# An antibody Fv against a DUF4440 domain protein

The target was a DUF4440 domain-containing protein from a Rhodospirillaceae bacterium.

Target sequence: MSERDAVLFCNDAFYAAFAGRDVDAMESLWAKVDDVSVIHPGWEPLFGRDAVIESWVGILSNENSPAIECRAARAVVRGESATVVCFEEIEGNFLVATNLFVKQDGAWRMTHHQAAPTSGRPSPEDQDQPPSIN

Starting Fv, numbered sequentially along each chain: VH: EVKLVESGGGLVAPGGSLKLSCAASGFTFKYSSMSWVRQTPEKRLEWVAYISFLGYLIYYPDTVKGRFTISRDNAKNTLYLQMSSLKSEDTAIYYCIRQSPDPSYWGQGTTLTVSS VL: DVLMTQTPLSLPVSLGDQASISCRSSQTLFRFFLMLYLEWYLQKPGQSPKLLIYRASNRFSGVPDRFSGSGSGTDFTLKISRVEAEDLGVYYCFQRVQFRLTFGGGTKLEIK

Folding the sequences together gives this model.
């Protein structure tokens, strides 16, 4: 498995943890360092692992939170750091997301998640590509 | 049934201190973010403090920052507001609010009067 | 940072009239990932504010269907299709985006 495929697998696991409202899986995906951050749509930035994980516990525990589907993920690996850019589909509308990862003890773990509104949408060609073909 | 019961209000001289409490029941307090909101004699509603459910995020408006401290005891299902350096402008009814999860719930309020 | 402007400040009505109250936010309140957090409250004399509408258009449990909320973006409306005496009081809109709360100035609904 290439490093790109490993990062895309971790990105998929993040959206699976979200979809399953799986707090334990979400916590495990985030790096075990205090140097992490998140910007949820419309929120001020949150810094520090405790605050970041607390925010996910709150969001995943809210039964009214919408379903999100990841589309057209693209990964770039630079040594032991990686960036994934993807679309997030919510009820036919899109956000664009940037997910940052570092390799920690041989495993890729999330260090940053940020999502923002967009007027863009994934192209038909990108929508048909499975993550592992890149 | 969600219940929020504030207590600890009273008459305090300017410069004084007072601690408000809010007893919570009927929901899982340790998974709920909480706020204090006050209503002035002019009937304006003003937010005065926020605390996340584990207490890692705490926010205040500039009007009370440095004078008010929000805290919580999840074992006792209790929210607190420690107020110090009180001013006449702090005279209000103070409400305890469960801010999340949706929807918001309000207590009955406790009255603070700051007067000489 | 988000300013909520509420109009009118006073709304005299006759029983049975339709009433309409407007709330405008200084920033767009988006319905995304984290829900639209605009709420409407009624405060009767001597009581705490009571929730009527949450997420701009959802009636809270026990609220009569004569109350309806609508709007998106910056403009929101509460309508009462037929005003009853128990509807008297001060109506507030309020937004809660994440941590900070901001309130409209209130609208007093009173009988002529």
């Amino acid at each position: 498995m290439s490093e790109r495929d490993a990062v895309l697998f971790c990105n998929d696991a993040f959206y699976a943890a979200f979809a399953g409202r799986d707090v334990d899986a979400m916590e495990s995906l985030w790096a075990k360092v205090d140097d992490v951050s998140v910007i949820h749509p419309g929120w001020e930035p949150l810094f520090g692992r405790d605050a970041v994980i607390e925010s996910w516990v709150g969001i995943l525990s809210n039964e009214n939170s919408p379903a999100i589907e990841c589309r057209a993920a693209r990964a770039v690996v630079r040594g032991e750091s990686a960036t994934v850019v993807c679309f997030e589909e919510i009820e036919g509308n899109f956000l664009v997301a940037t997910n940052l990862f570092v390799k920690q003890d041989g495993a890729w773990r999330m260090t940053h998640h940020q999502a923002a509104p967009t007027s863009g949408r994934p192209s038909p060609e990108d929508q048909d590509q499975p993550p592992s073909i890149n | 049934e969600v219940k929020l019961v504030e207590s600890g209000g009273g008459l305090v001289a300017p410069g004084g201190s007072l601690k408000l409490s809010c007893a919570a029941s009927g929901f899982t307090f340790k998974y709920s973010s909480m706020s204090w909101v006050r209503q002035t004699p002019e009937k304006r509603l003003e937010w005065v403090a926020y605390i996340s459910f584990l207490g890692y995020l705490i926010y205040y408006p500039d009007t009370v920052k440095g004078r008010f401290t929000i805290s919580r005891d999840n074992a006792k299902n209790t929210l607190y507001l420690q107020m110090s350096s009180l001013k006449s402008e702090d005279t209000a009814i103070y409400y305890c609010i469960r801010q999340s999860p949706d929807p918001s719930y309000w207590g009955q309020g406790t009255t603070l009067t700051v007067s000489s | 940072d988000v300013l909520m402007t509420q109009t009118p400040l006073s709304l005299p009505v006759s029983l049975g009239d339709q009433a309409s109250i407007s709330c405008r936010s200084s920033q767009t309140l988006f319905r995304f990932f984290l829900m639209l957090y605009l709420e409407w409250y009624l405060q009767k004399p001597g009581q705490s504010p009571k929730l009527l509408i949450y997420r701009a258009s959802n009636r809270f449990s026990g609220v009569p269907d004569r109350f309806s909320g609508s709007g998106s973006g910056t403009d929101f409306t509460l309508k009462i299709s037929r005003v009853e005496a128990e509807d008297l009081g001060v109506y507030y809109c309020f937004q809660r985006v994440q941590f900070r709360l901001t309130f409209g100035g209130g609208t007093k609904l009173e009988i002529k």

All structures and binding effects described here were predicted by computation, not measured at the bench.

## 1. Heavy Tyr56→Leu and heavy Leu57→Asp

In CDR-H2, heavy Tyr56 lay against Asp50 and Glu54 of a target helix, and heavy Leu57 against target Leu46 and Ala51. Were the binder to take on both mutations, the predicted result would be a large loss of binding. The mutant could not be placed reliably on the target. Plausibly, aspartate suited neither the nonpolar patch nor the acids nearby, though losing the tyrosine ring may also have mattered.

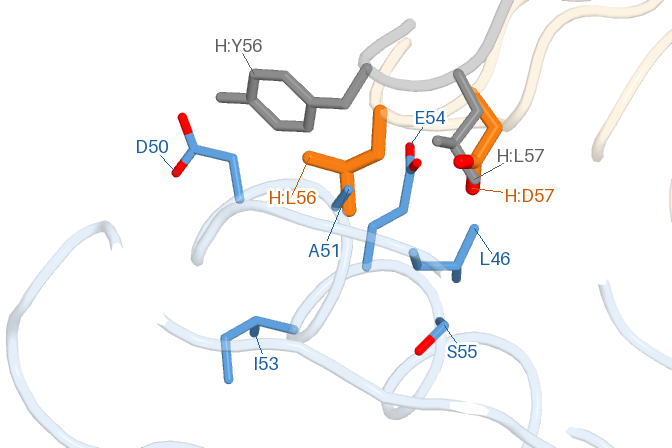
Heavy Tyr56→Leu and Leu57→Asp overlaid on the earlier pose near target Leu46, Asp50, Ala51 and Glu54, with old side chains gray, new ones orange and target residues blue. In every panel, a dashed line is a polar contact in that particular model; the text goes by what most predictions agree on, which may be fewer bonds.

## 2. Heavy Ser52→Arg and light Arg100→Pro

Heavy Ser52 hydrogen-bonded to target Glu54, while light Arg100, in CDR-L3, formed a salt bridge with target Glu44. Scored against the target, this mutant showed a steep drop in predicted affinity. No dependable complex emerged. Proline could not have preserved the salt bridge, and arginine, despite its complementary charge, may have been too bulky for the serine's place.

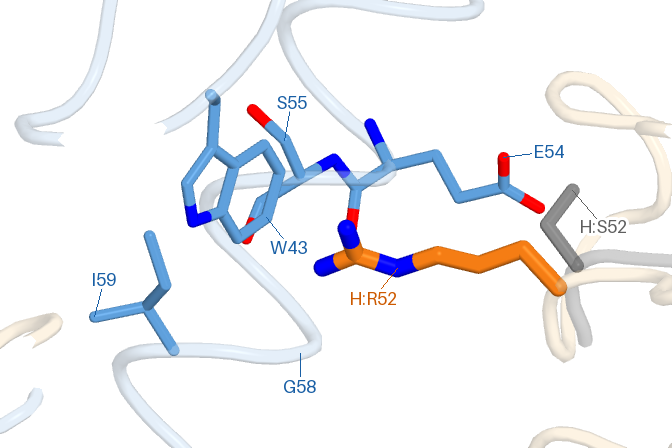
Heavy Ser52→Arg overlaid on the earlier pose, with target Trp43, Glu54 and Ser55.

## 3. Heavy Leu57→Ile and light Leu101→His

Heavy Leu57 touched target Leu46 and Ala51; light Leu101 had no persistent contact. The predicted affinity conferred by these mutations exceeded that of the starting design, and the mutant became the working design.

Ile57 kept both neighbors and added target Ser55, while His101 stayed out of contact. Heavy Tyr56 gained target Ala51 and a backbone hydrogen bond to Glu54, although light Gln98 lost target Trp43 and light Phe99 lost Leu46. Isoleucine's branching may have seated CDR-H2 better, but an indirect contribution from histidine could not be excluded.

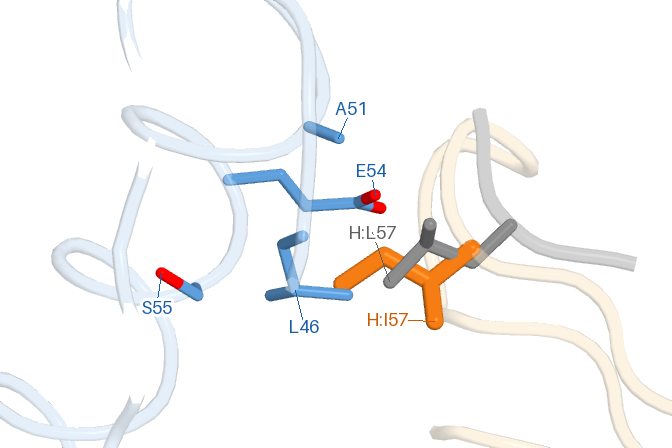
Heavy Leu57→Ile with target Leu46, Ala51, Glu54 and Ser55.

## 4. Light Phe33→Tyr

Light Phe33, in CDR-L1, sat among target Phe18, Ile59, Pro66 and Ile68. Adding a hydroxyl to its ring was predicted to improve binding, and this mutant became the working design.

Tyr33 retained target Phe18 and Ile68, exchanged the other neighbors for His40, Pro41, Glu88, Leu95 and His113, and hydrogen-bonded to His113. The site apparently combined nonpolar walls with polar partners, and tyrosine could satisfy both.

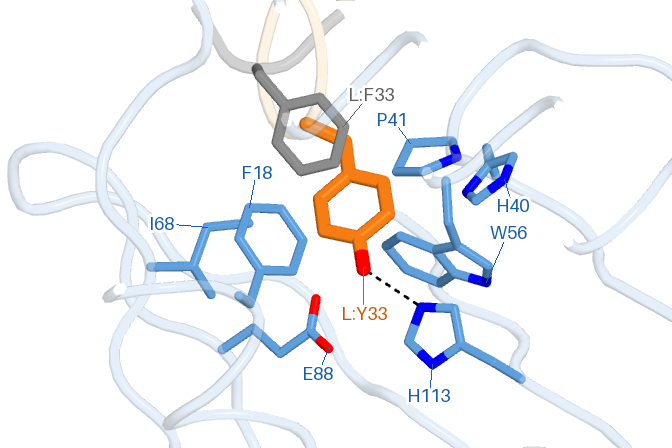
Light Phe33→Tyr with target Phe18, His40, Pro41, Ile68, Glu88 and His113.

## 5. Heavy Tyr59→Asn and light Tyr37→Asp

Heavy Tyr59 rested on target Glu44, and light Tyr37 hydrogen-bonded to target Asn62. The double mutant registered a loss in computed affinity and was set aside. Asn59 only grazed Glu44, Asp37 made no lasting contact, and light Leu34 slipped off target Trp43. Both replacements were probably too short to reach as the tyrosines had.

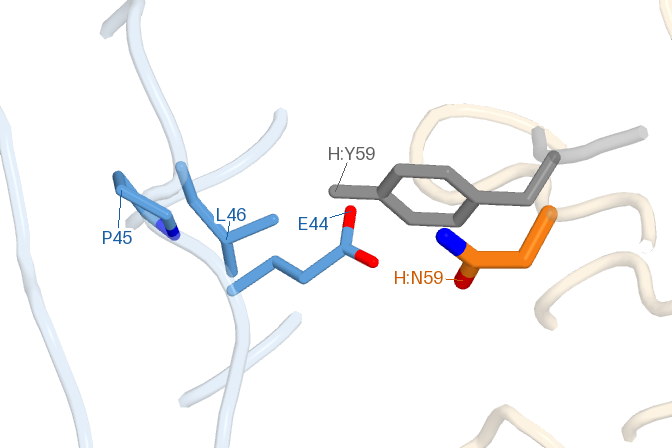
Heavy Tyr59→Asn with target Glu44, Pro45 and Leu46.

## 6. Heavy Leu54→Val and light Phe99→Tyr

Heavy Leu54 touched target Glu54 and made a backbone hydrogen bond to it; light Phe99 leaned on target Trp43. The affinity predicted for this mutant trailed that of the working design by a wide margin. Val54 preserved leucine's interactions, whereas Tyr99 left Trp43 for Glu44. The lost aromatic pairing was the more visible explanation, although valine's branching could also have strained CDR-H2.

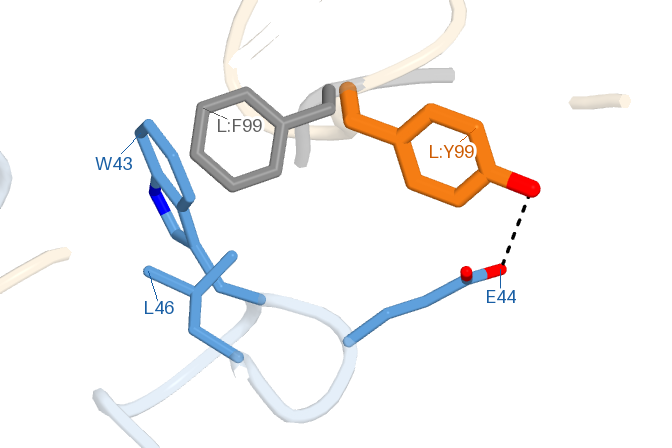
Light Phe99→Tyr with target Trp43, Glu44 and Leu46.

## 7. Heavy Phe53→His and heavy Ile57→Leu

Heavy Phe53 covered target Glu54 and Val57, and heavy Ile57 met target Leu46 and Ser55; each also made a backbone hydrogen bond to Glu54. Were both changed, the expected result would be weaker binding, so neither mutation was kept.

His53 held the same neighbors, Leu57 held only Leu46, and both backbone bonds disappeared, suggesting a looser grip on the helix. Elsewhere, light Phe32 moved from target Leu95 and Pro117 to His40, Trp43 and Ile59, and light Tyr33 lost His40.

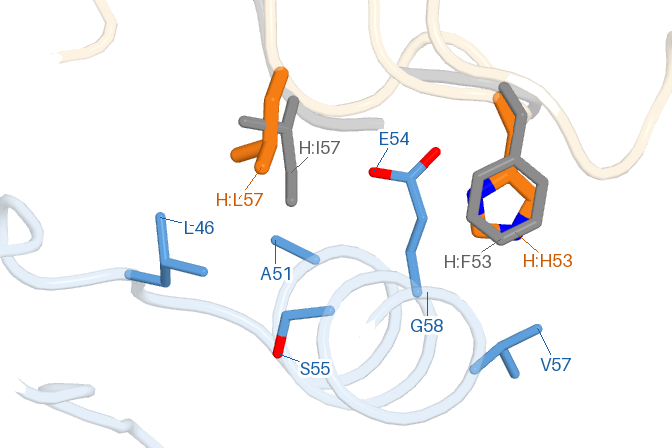
Heavy Phe53→His and Ile57→Leu with target Leu46, Glu54, Ser55 and Val57.

## 8. Heavy Leu54→Ile and light Tyr33→Gln

Heavy Leu54 adjoined target Glu54, while light Tyr33 occupied the site around target Phe18 and Ile68 and bonded to His113. This mutant showed a severe loss in predicted affinity, and its position on the target was unresolved. Glutamine could offer hydrogen bonds but no broad ring, which probably left the site poorly filled. Isoleucine, branched near the backbone like valine, may have added to the cost.

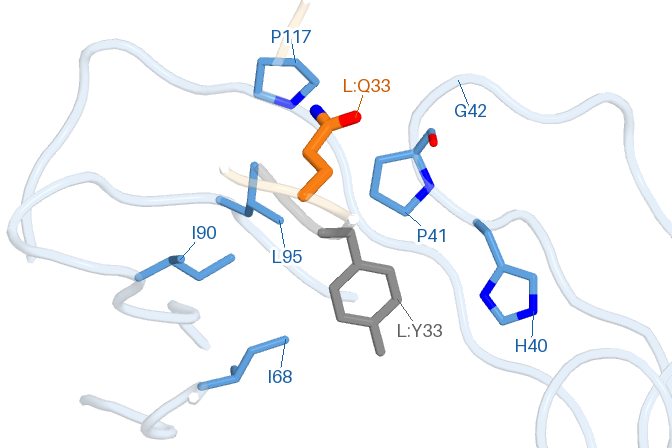
Light Tyr33→Gln overlaid on the earlier pose, with target His40, Pro41, Ile68 and Leu95.

## 9. Light Phe32→Leu and light Val97→Phe

Light Phe32 lay on target Leu95 and Pro117, whereas light Val97 had no regular partner. The modelled affinity of the mutant fell short of the working design's. Leu32 kept Leu95 but traded Pro117 for Pro41, and Phe97 reached target Pro41 and Gly42. The added contacts brought no net benefit, perhaps because leucine covered less surface or the new ring crowded the target loop.

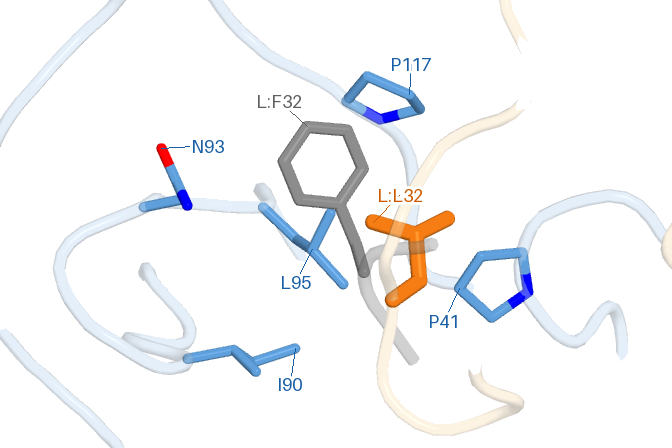
Light Phe32→Leu with target Pro41, Leu95 and Pro117.

## 10. Heavy Tyr59→Leu

Heavy Tyr59 bordered target Glu44. Were leucine to replace it, the predicted result would be far weaker binding. Leu59 scarcely reached Glu44, and light Leu34 again lost target Trp43. This single mutation showed that the position mattered, probably through tyrosine's length and flat ring. The contacts did not explain why the loss exceeded that of mutant 5.

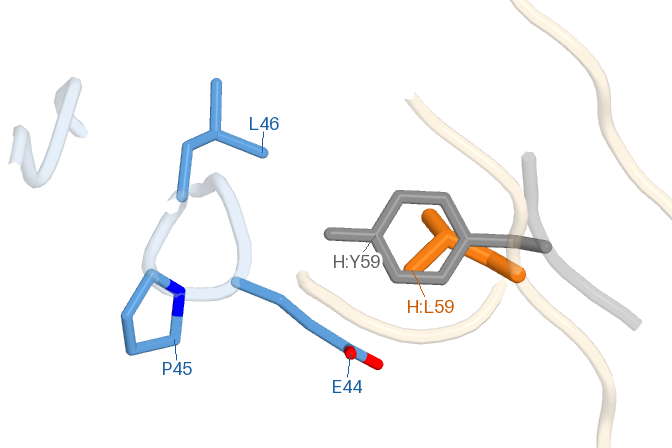
Heavy Tyr59→Leu with target Glu44, Pro45 and Leu46.

## 11. Heavy Leu54→Lys

Heavy Leu54 engaged target Glu54 through close contact and a backbone hydrogen bond. The lysine mutant showed essentially no change in predicted affinity, and the working design stood.

Lys54 maintained both interactions without forming a salt bridge, consistent with a role played largely by the backbone. Light Phe32 and Tyr33 rearranged as in mutant 7, suggesting that this shift was not costly in itself.

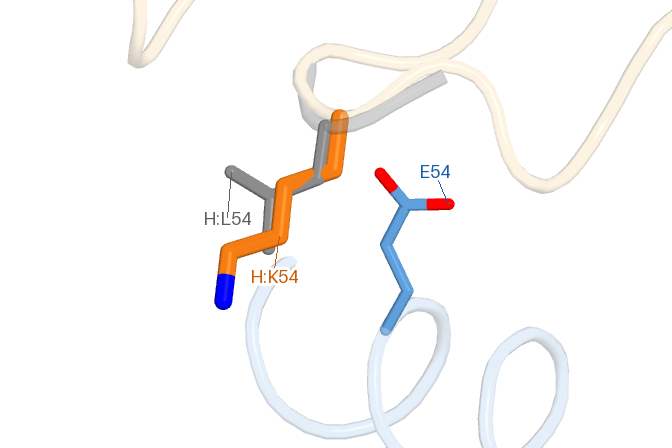
Heavy Leu54→Lys beside target Glu54.

## 12. Heavy Tyr56→Phe and heavy Tyr59→Val

Heavy Tyr56 spanned target Asp50, Ala51 and Glu54, with a backbone hydrogen bond to the last, and heavy Tyr59 touched target Glu44. The computed affinity conferred by these mutations trailed that of the working design. Phe56 reproduced all of its predecessor's contacts, but Val59 lost Glu44, and the same CDR-L1 shift recurred. Given the other replacements of Tyr59, the short valine was the likelier cause.

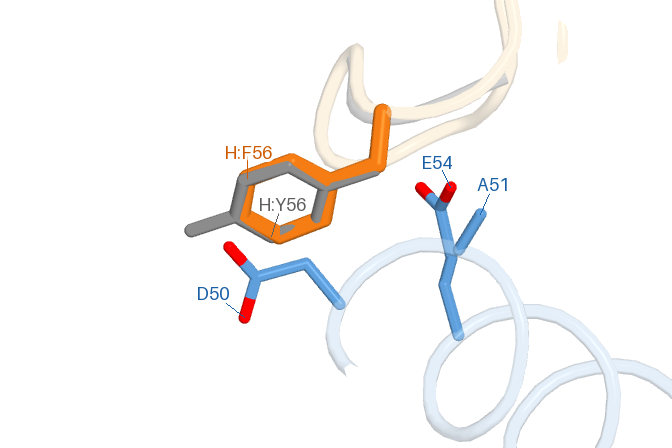
Heavy Tyr56→Phe with target Asp50, Ala51 and Glu54.

## 13. Heavy Leu54→Lys and heavy Pro101→Phe

Heavy Leu54 sat against target Glu54, while heavy Pro101, in CDR-H3, made no sustained contact. Together, the mutations were predicted to strengthen binding, and both entered the working design.

Lys54 kept leucine's interactions, and Phe101 just brushed target Asn62. Light Met35 gained target Pro66 and light Arg55 a hydrogen bond to Asn64, while light Tyr37 lost its bond to Asn62. Since lysine alone had been neutral, the gain probably came from phenylalanine, by itself or with lysine. Its slight direct contact suggested an indirect effect on the neighboring light-chain loops.

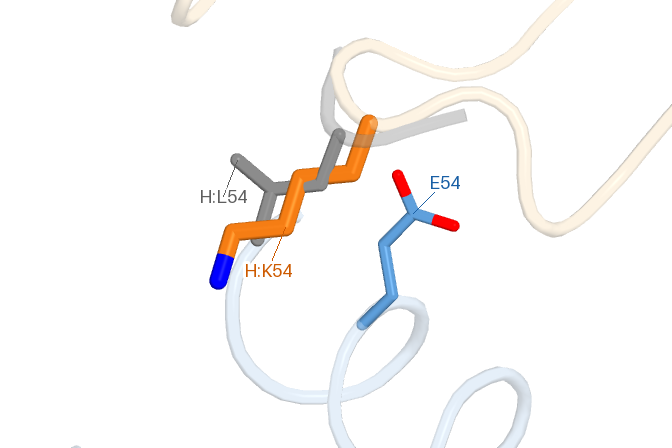
Heavy Leu54→Lys next to target Glu54.

## 14. Light Leu34→Gly and light Phe99→Ser

Light Leu34 nestled among target Trp43, Ile59 and Asn62, and light Phe99 also met Trp43. This mutant suffered a large loss in predicted affinity and was not retained. It yielded no trustworthy bound arrangement. Removing both hydrophobic side chains presumably uncovered Trp43, and glycine may also have loosened CDR-L1.

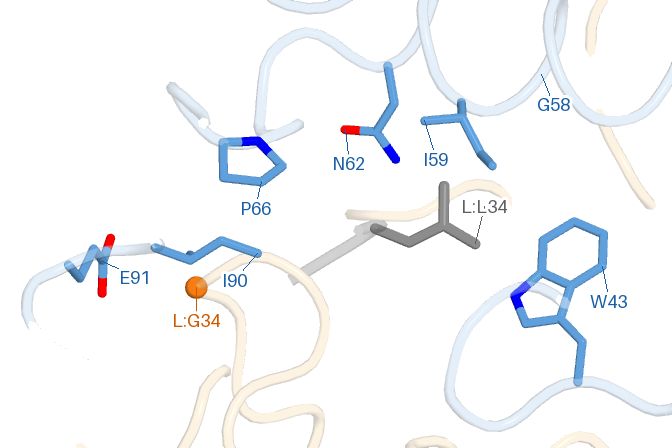
Light Leu34→Gly overlaid on the earlier pose, with target Trp43, Ile59 and Asn62.

## The final design

Mutant 13 was the best overall, with a confidently modelled interface and much stronger predicted binding than the starting design. It carried heavy Leu54→Lys, Leu57→Ile and Pro101→Phe, with light Phe33→Tyr and Leu101→His.

Final sequences: VH: EVKLVESGGGLVAPGGSLKLSCAASGFTFKYSSMSWVRQTPEKRLEWVAYISFKGYIIYYPDTVKGRFTISRDNAKNTLYLQMSSLKSEDTAIYYCIRQSFDPSYWGQGTTLTVSS VL: DVLMTQTPLSLPVSLGDQASISCRSSQTLFRFYLMLYLEWYLQKPGQSPKLLIYRASNRFSGVPDRFSGSGSGTDFTLKISRVEAEDLGVYYCFQRVQFRHTFGGGTKLEIK

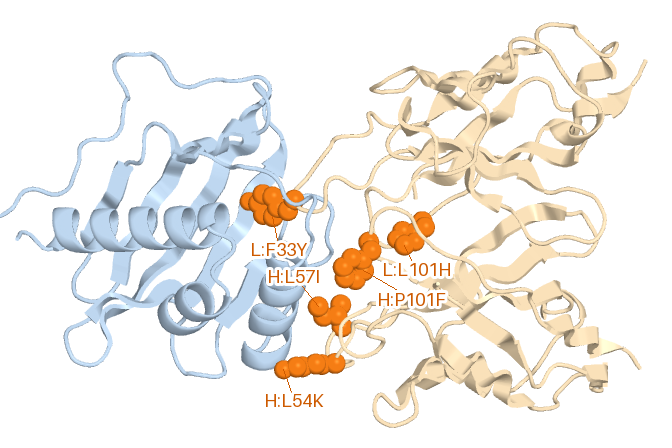
The whole final complex, with the target pale blue, the binder pale orange and side chains that differ from the start as orange spheres.

## What the target wanted from a binder

The predictions most clearly favored tyrosine at light 33, its ring among target Phe18, Pro41 and Ile68 and its hydroxyl finally bonding to Glu88 and His113. They also favored hydrophobic cover for target Trp43 from light Leu34 and Phe99, and phenylalanine at light 32. Target Glu44 was best served by heavy Tyr59 and the positive charge of light Arg100.

At the target helix, the favored CDR-H2 held Glu54 through Ser52 and backbone hydrogen bonds, with aromatic rings at heavy 53 and 56 and isoleucine at heavy 57. Heavy 54 accepted leucine or lysine, and the lysine did best alongside heavy Phe101.

The predictions argued directly against shortening heavy Tyr59. More tentatively, because these mutations came in pairs, they disfavored bulk at heavy 52, β-branching at heavy 54, an acid at heavy 57, and loss of the ring at light 33, the salt bridge at light 100 or the nonpolar cover over target Trp43.